Designing an antibody against a Microbacterium three-helix bundle

The target is a Microbacterium protein containing a three-helix bundle dimerization domain, and the sequence used here may be just one domain of it.

Target sequence: MSATNPHDEYEALLYATERLLRRFPDVAEEAILQLIAGEVATFDHAKFRDYVPVLVEGRVRRQLQRTARGTAADTLLAS

The binder is an antibody Fv, with its heavy and light chains each numbered sequentially.

Starting design: VH: QVQLVQSGAEVKKPGSSVKVSCKASGYDVDIYPMHWVRQAPGQGLEWMGWISFYNGSTQYNEKFKGRVTITADKSTSTAYMELSSLRSEDTAVYYCARGLFSLYYWGQGTTVTVSS VL: DIQMTQSPSSLSASVGDRVTITCKASQNISIFLAWYQQKPGKAPKSLISSASNLRSGVPSRFSGSGSGTDFTLTISSLQPEDFATYFCQQYRSRPYTFGQGTKVEIK

Here is the predicted structure of the unmutated complex.
Amino acid sequence: MSATNPHDEYEALLYATERLLRRFPDVAEEAILQLIAGEVATFDHAKFRDYVPVLVEGRVRRQLQRTARGTAADTLLAS
Amino acid sequence: QVQLVQSGAEVKKPGSSVKVSCKASGYDVDIYPMHWVRQAPGQGLEWMGWISFYNGSTQYNEKFKGRVTITADKSTSTAYMELSSLRSEDTAVYYCARGLFSLYYWGQGTTVTVSS
Amino acid sequence: DIQMTQSPSSLSASVGDRVTITCKASQNISIFLAWYQQKPGKAPKSLISSASNLRSGVPSRFSGSGSGTDFTLTISSLQPEDFATYFCQQYRSRPYTFGQGTKVEIK
């Protein structure tokens, strides 16, 4: 994430982080932040950045949902 | 393991400059910005600015009015903070810190003493 | 700039005491507040981010609460290693700003 990101992008990523933390309370905040940072990096070359926070949030959410489903399935099999 | 290792203590005269280094390891420096924070003896913490290793973009606290220059060398994973026109009130411990938003990892600090 | 004001500036407490430190922001910062612990001669250590999220490895006796302008750090049963100075920090807006610190001393 660029140190000079526009106010709108920084704030949007902050609120995206807040929503992900509420939705995935069992995932450590540092892990969520690492996923966000990695996804933002995939857009470092983008010239039109208006949707970057939305796309980042969506990608991180889907990754976390897949992990949660795998964990739940593993738990059921163990029981 | 994330580590931030800073250069050693400095003693400087008023009016000179100091350049503190911070070598990062254990993560991809392109992903996370590097921050600089200082602390005068017995005082609170003061954010100085940050830099992206990816493109060298910076943002500075206006309080330092162009006296601070933050740079980065991606090839050595090292960030630098240079403070010019030093005054006695610049005597402080200078920290580098890594964080996307809040500051999760901190260097050990570099003491800079400005005295005649 | 957003001003962060901590209360109290210092306090004396005994091992086992419940300790509460408050932090007030001069304007709404939502949940974007962090808490740090600092021991003499050491760098700050991150304890809490997003007002209430404990960093991995931080003992569960530490908790944070609040949103908007009023925030609290609580140590439910003070331990000998908790005698330190505590800082809050807002990261809602740049420049990032810190509270002046709260020194927790042994009684």

The site spans two helical stretches of the target, H7 to L21 and E29 to A41, and a loop carrying D44 and H45. It mixes hydrophobic side chains with acidic and other polar ones. All structures and effects on binding described here are a model's predictions, and none has been measured.

What does heavy F101D do to the starting design? This CDR-H3 phenylalanine rests against the target's Y10, L13, L14 and L33. The edit is computed to be strongly unfavorable. The model cannot place the variant on the target with confidence, so its contacts are unknown. A short, charged aspartate would probably cover the patch poorly and pay heavily for shedding water among leucines.

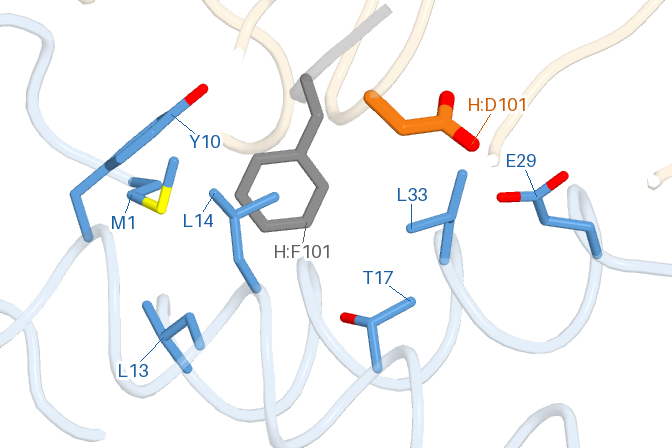
Heavy F101D, laid onto the starting pose near target Y10, L13, L14 and L33, with the old side chain gray, the new one orange and the target's residues blue. Here and below, any dashes link polar atoms that lie close in one sampled model; the description keeps to bonds found in a majority of the models.

How does heavy L100W fare, one position earlier in that loop? The leucine contacts target M1 and A37. Predicted affinity is lower, and the starting design stands. The tryptophan keeps A37 and reaches V40 in place of M1. The contacts alone do not explain the loss, though the bulky, rigid ring may fit less comfortably than leucine.

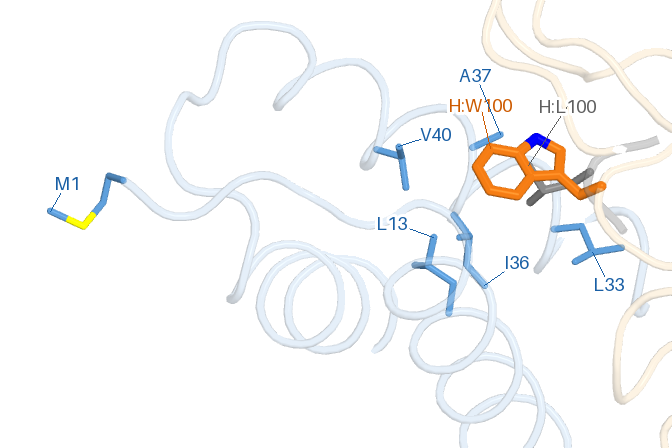
Heavy L100W with target M1, A37 and V40.

What comes of heavy I31Q + heavy Y32F + light N53Y + light R94F? In CDR-H1, I31 and Y32 both touch target A37, and I31 makes a backbone-to-backbone hydrogen bond with M1. Light N53, in CDR-L2, lies against target E29, and light R94, in CDR-L3, against Y10. The modelled interface improves, and all four edits are carried forward. Heavy Q31 hydrogen-bonds to target Q34, and heavy F32 contacts Q34 and A37. Light Y53 covers target L21 as well as E29, while light F94 meets both H7 and Y10. Broader coverage by aromatic rings and a new polar pairing could each help, but no single edit can be credited.

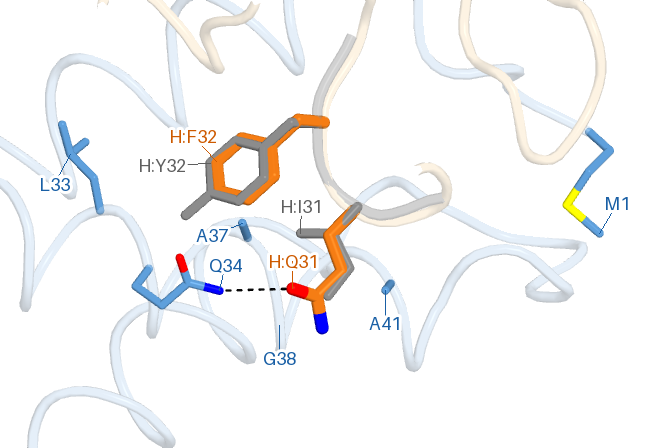
Heavy I31Q + heavy Y32F with target M1, Q34 and A37.

What follows from light F32I? This CDR-L1 ring lies across target L14, Y15 and E18. The predicted effect is strongly negative. Isoleucine touches E11 and L14 but leaves Y15 and E18. The heavy chain's contacts shift too: Q31 loses its bond to target Q34, while F32 gains L33, Y54 bonds to D44 and R98 forms a salt bridge with E30. These gains do not compensate, which suggests that this stretch of helix needs a broad, flat side chain and that hydrophobicity alone is insufficient.

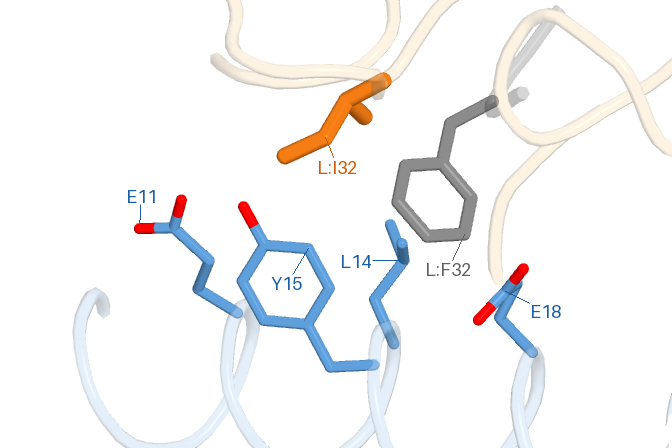
Light F32I with target E11, L14, Y15 and E18.

How does the interface respond to light S49T? This framework serine, just before CDR-L2, hydrogen-bonds to target E29. The edit is predicted to impair binding. Threonine makes the same bond, so the contacts offer no clear explanation. Its extra methyl group may crowd the position or strain the geometry of the bond.

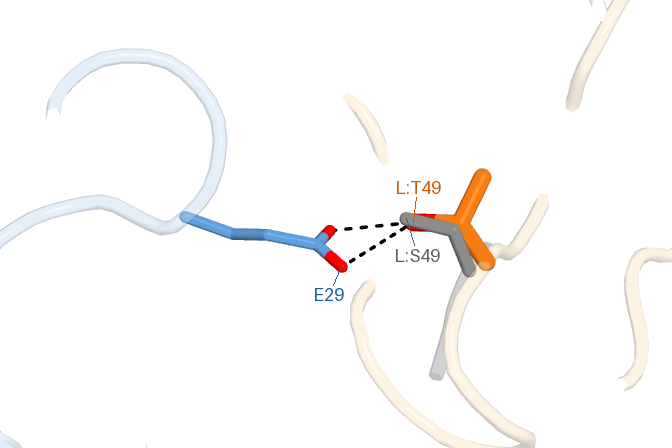
Light S49T with target E29.

What is the effect of light Y91V? This CDR-L3 tyrosine sits against target L14 and hydrogen-bonds to Y10 through its backbone. Predicted affinity is much lower. No reliable bound arrangement emerges for the variant. Valine has the same backbone groups to offer, so the likely problem is the missing ring, which may both cover L14 and support the loop.

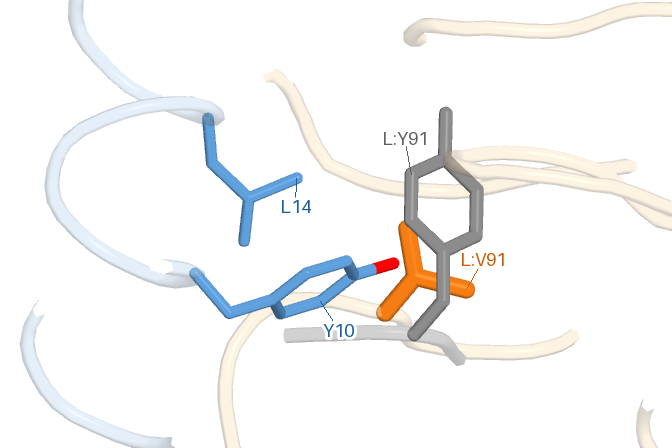
Light Y91V with target Y10 and L14.

What happens with heavy F101S? The phenylalanine still contacts target Y10, L13, L14 and L33 in the best design so far. The modelled interface deteriorates sharply. Serine only grazes Y10, L14 and L33. Heavy Q31 also loses its bond to target Q34, and light Y53 loses contact with E29. Since neutral serine and charged aspartate both do badly here, the shared cause is probably the loss of a large hydrophobic group that bridges the two helices.

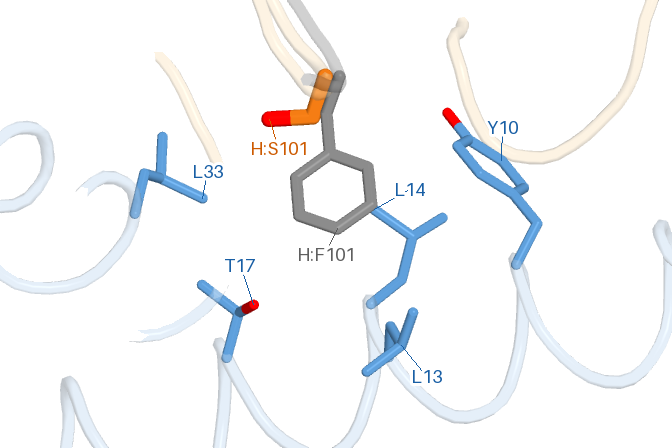
Heavy F101S with target Y10, L13, L14 and L33.

Where does heavy Y104N lead? This CDR-H3 tyrosine hydrogen-bonds to target E29 and lies against E30 and L33. The change is computed to be unfavorable. Asparagine makes only glancing contact with E30 and L33, and the bond to E29 is gone. Heavy R98 gains a salt bridge with target E30, while heavy Q31 loses its bond to Q34. Asparagine is polar enough for this acidic surface but is probably too short to engage it.

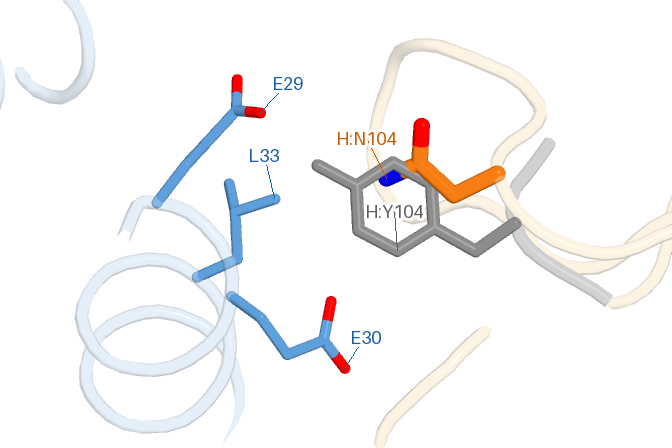
Heavy Y104N with target E29, E30 and L33.

What does light Y91K bring? Here the edit again replaces the tyrosine that touches target L14 and bonds through its backbone to Y10. It is predicted to impair binding severely. Lysine retains the backbone bond and adds a salt bridge with target E29, but it gives up L14, and heavy Y104 loses contact with L33. As with valine, removing the ring appears costly, and a new charge pair does not make up for it.

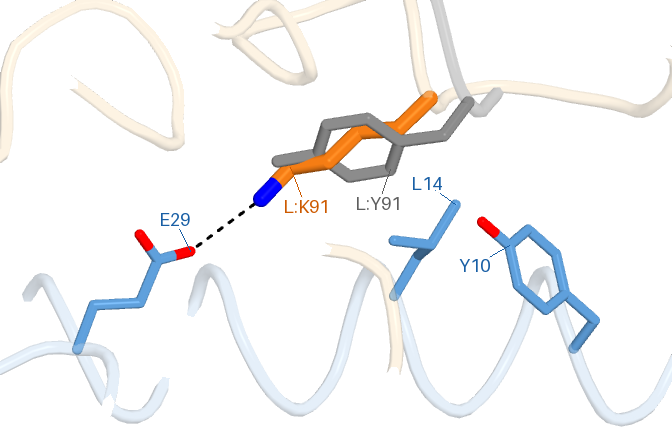
Light Y91K with target Y10, L14 and E29.

How does heavy Y54T turn out? This CDR-H2 tyrosine contacts target D44 and H45 and hydrogen-bonds to H45. Predicted affinity is higher, and the edit joins the best design so far. Threonine still touches both residues but bonds to D44. Heavy N55 now bonds to the backbone of target D44, heavy Q31 reaches G38, and heavy F101 reaches T17. The shorter side chain may let the antibody settle closer to the target's loop while still offering a hydroxyl to the aspartate.

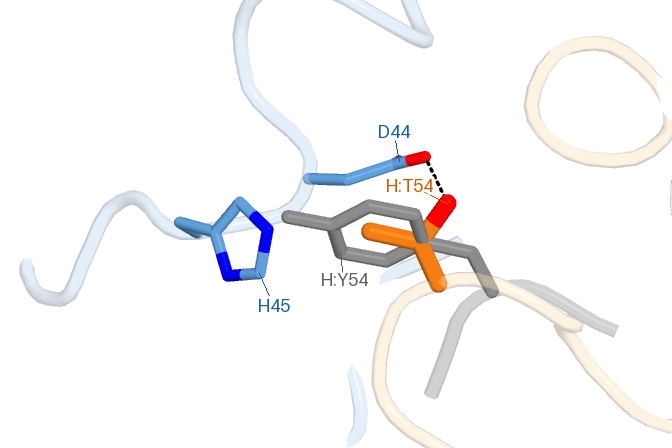
Heavy Y54T with target D44 and H45.

What results from light S49A? The serine's hydroxyl still bonds to target E29. The predicted effect is negative. Alanine cannot make that bond and hardly reaches E29. Light S30 gains a hydrogen bond to target E18, but the contacts just acquired by heavy Q31, N55 and F101 disappear. Taken with the threonine result, this suggests that the position needs both a hydroxyl and a small size.

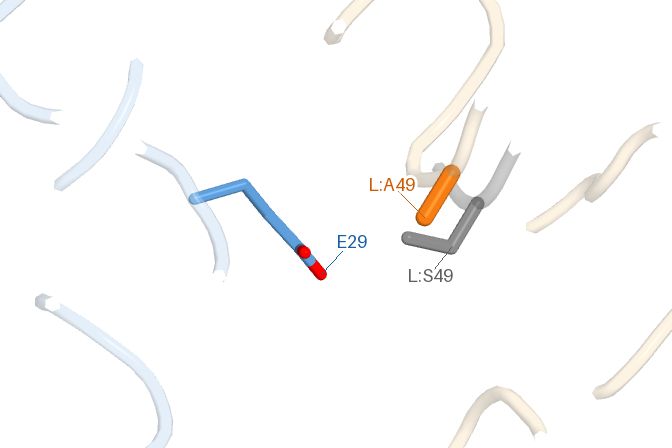
Light S49A with target E29.

What is the combined effect of heavy S52T + heavy Q59I + heavy Y104R + light F94D? Heavy S52, in CDR-H2, only brushes target D44, and heavy Q59 only brushes H7. Heavy Y104 now rests on target L33, and light F94 on H7 and Y10. Predicted affinity is essentially unchanged, and none of the edits is kept. Heavy T52 has no stable target contact, heavy I59 meets P6 and H7, heavy R104 forms salt bridges with E29 and E30, and light D94 hydrogen-bonds to H7. Light R92 also gains contact with target Y15. However, heavy D30 comes close to the like-charged target D44, heavy T54 leaves H45, heavy N55 loses its bond to D44, and light R55 loses a salt bridge with E30. Gains and losses may cancel, but the individual effects cannot be separated.

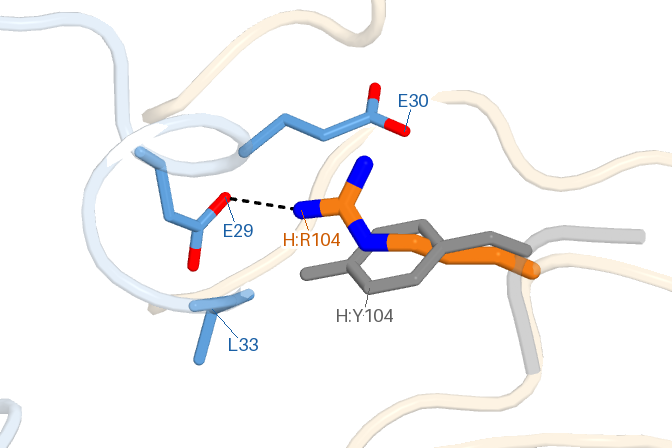
Heavy Y104R with target E29, E30 and L33.

What happens with F32K + S49A + Y53K + Y96F, all in the light chain? F32 covers target L14, Y15 and E18, S49 bonds to E29, and Y53 touches L21 and E29. Y96, in CDR-L3, both rests against and hydrogen-bonds to target Y10. The set is computed to be highly unfavorable. The model finds no dependable placement for this variant. Lysines might seem suited to the nearby glutamates, but they replace aromatic rings, and the other edits remove hydrogen-bonding hydroxyls. S49A alone is already predicted to hurt, as is another replacement of light F32, though the blame here cannot be apportioned.

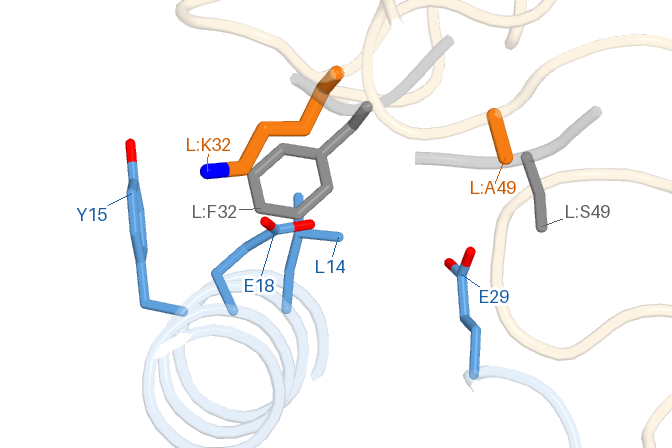
Light F32K + light S49A with target L14, Y15, E18 and E29.

What does heavy S52R do? The serine lies at the very edge of contact with target D44. The edit is predicted to improve binding and is carried forward. Arginine forms a salt bridge with D44, although heavy T54 loses contact with H45 and light R55 loses its bridge to E30. The long, positive side chain probably spans a gap that serine could not, adding a charge pair where there was little contact to sacrifice.

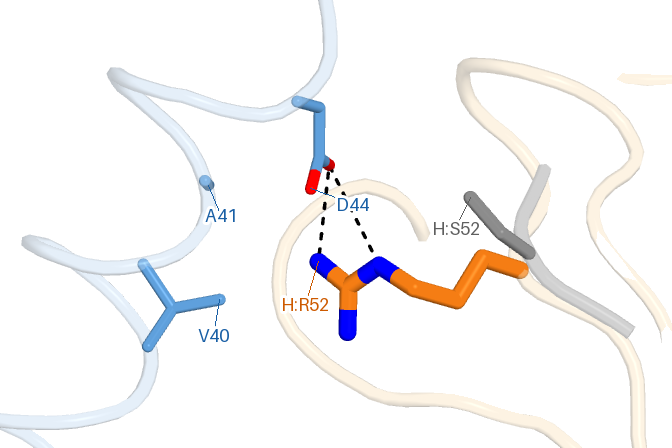
Heavy S52R with target V40, A41 and D44.

How does light Y91K fare now that heavy T54 and R52 are in place? The tyrosine still touches target L14 and bonds through its backbone to Y10. The modelled interface deteriorates, though less drastically than when this edit was tried before. Lysine again keeps the backbone bond and pairs with target E29 at the expense of L14. Heavy Q59 loses a hydrogen bond to target H7, heavy F101 loses T17, and heavy Y104 loses L33. The repeated loss suggests that the tyrosine helps hold the surrounding interface together.

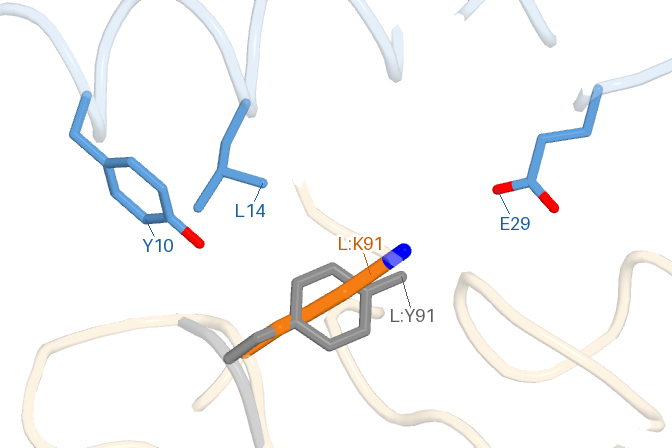
Light Y91K with target Y10, L14 and E29.

The best design overall carries heavy I31Q + Y32F + S52R + Y54T and light N53Y + R94F. Its predicted affinity is much higher than that of the starting design, and its interface is modelled with confidence.

Final design: VH: QVQLVQSGAEVKKPGSSVKVSCKASGYDVDQFPMHWVRQAPGQGLEWMGWIRFTNGSTQYNEKFKGRVTITADKSTSTAYMELSSLRSEDTAVYYCARGLFSLYYWGQGTTVTVSS VL: DIQMTQSPSSLSASVGDRVTITCKASQNISIFLAWYQQKPGKAPKSLISSASYLRSGVPSRFSGSGSGTDFTLTISSLQPEDFATYFCQQYRSFPYTFGQGTKVEIK

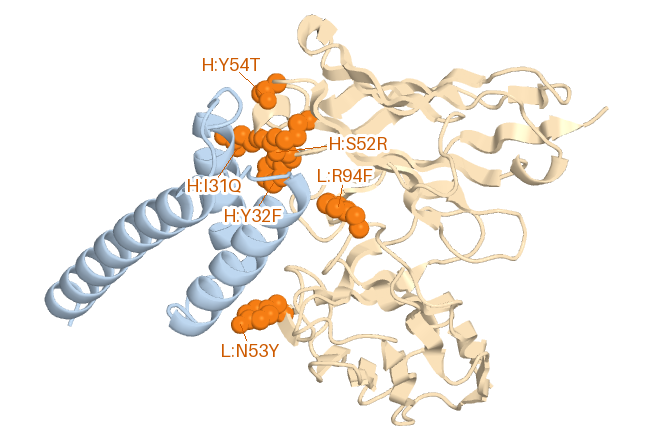
The whole final complex, with the target pale blue, the binder pale orange and the side chains that differ from the start shown as orange spheres.

The predictions favor an aromatic core: heavy F101 across target Y10, L13, L14, T17 and L33, light F32 along L14, Y15 and E18, and light Y91 against L14. Beside that core, they prefer leucine to tryptophan at heavy 100 and tyrosine to asparagine at heavy 104. Heavy Q31 and F32 near target Q34 and A37, light Y53 near L21 and light F94 near H7 and Y10 are favored as a group.

The target's acidic residues appear to want partners of the right length: a small serine at light 49 for E29, and a long arginine at heavy 52 with a compact threonine at heavy 54 for D44. The predictions argue against shrinking the core rings, changing light S49 to threonine or alanine, or giving up a core ring to gain a salt bridge. Added charge looks most useful where it reaches an acidic partner and leaves the hydrophobic packing intact.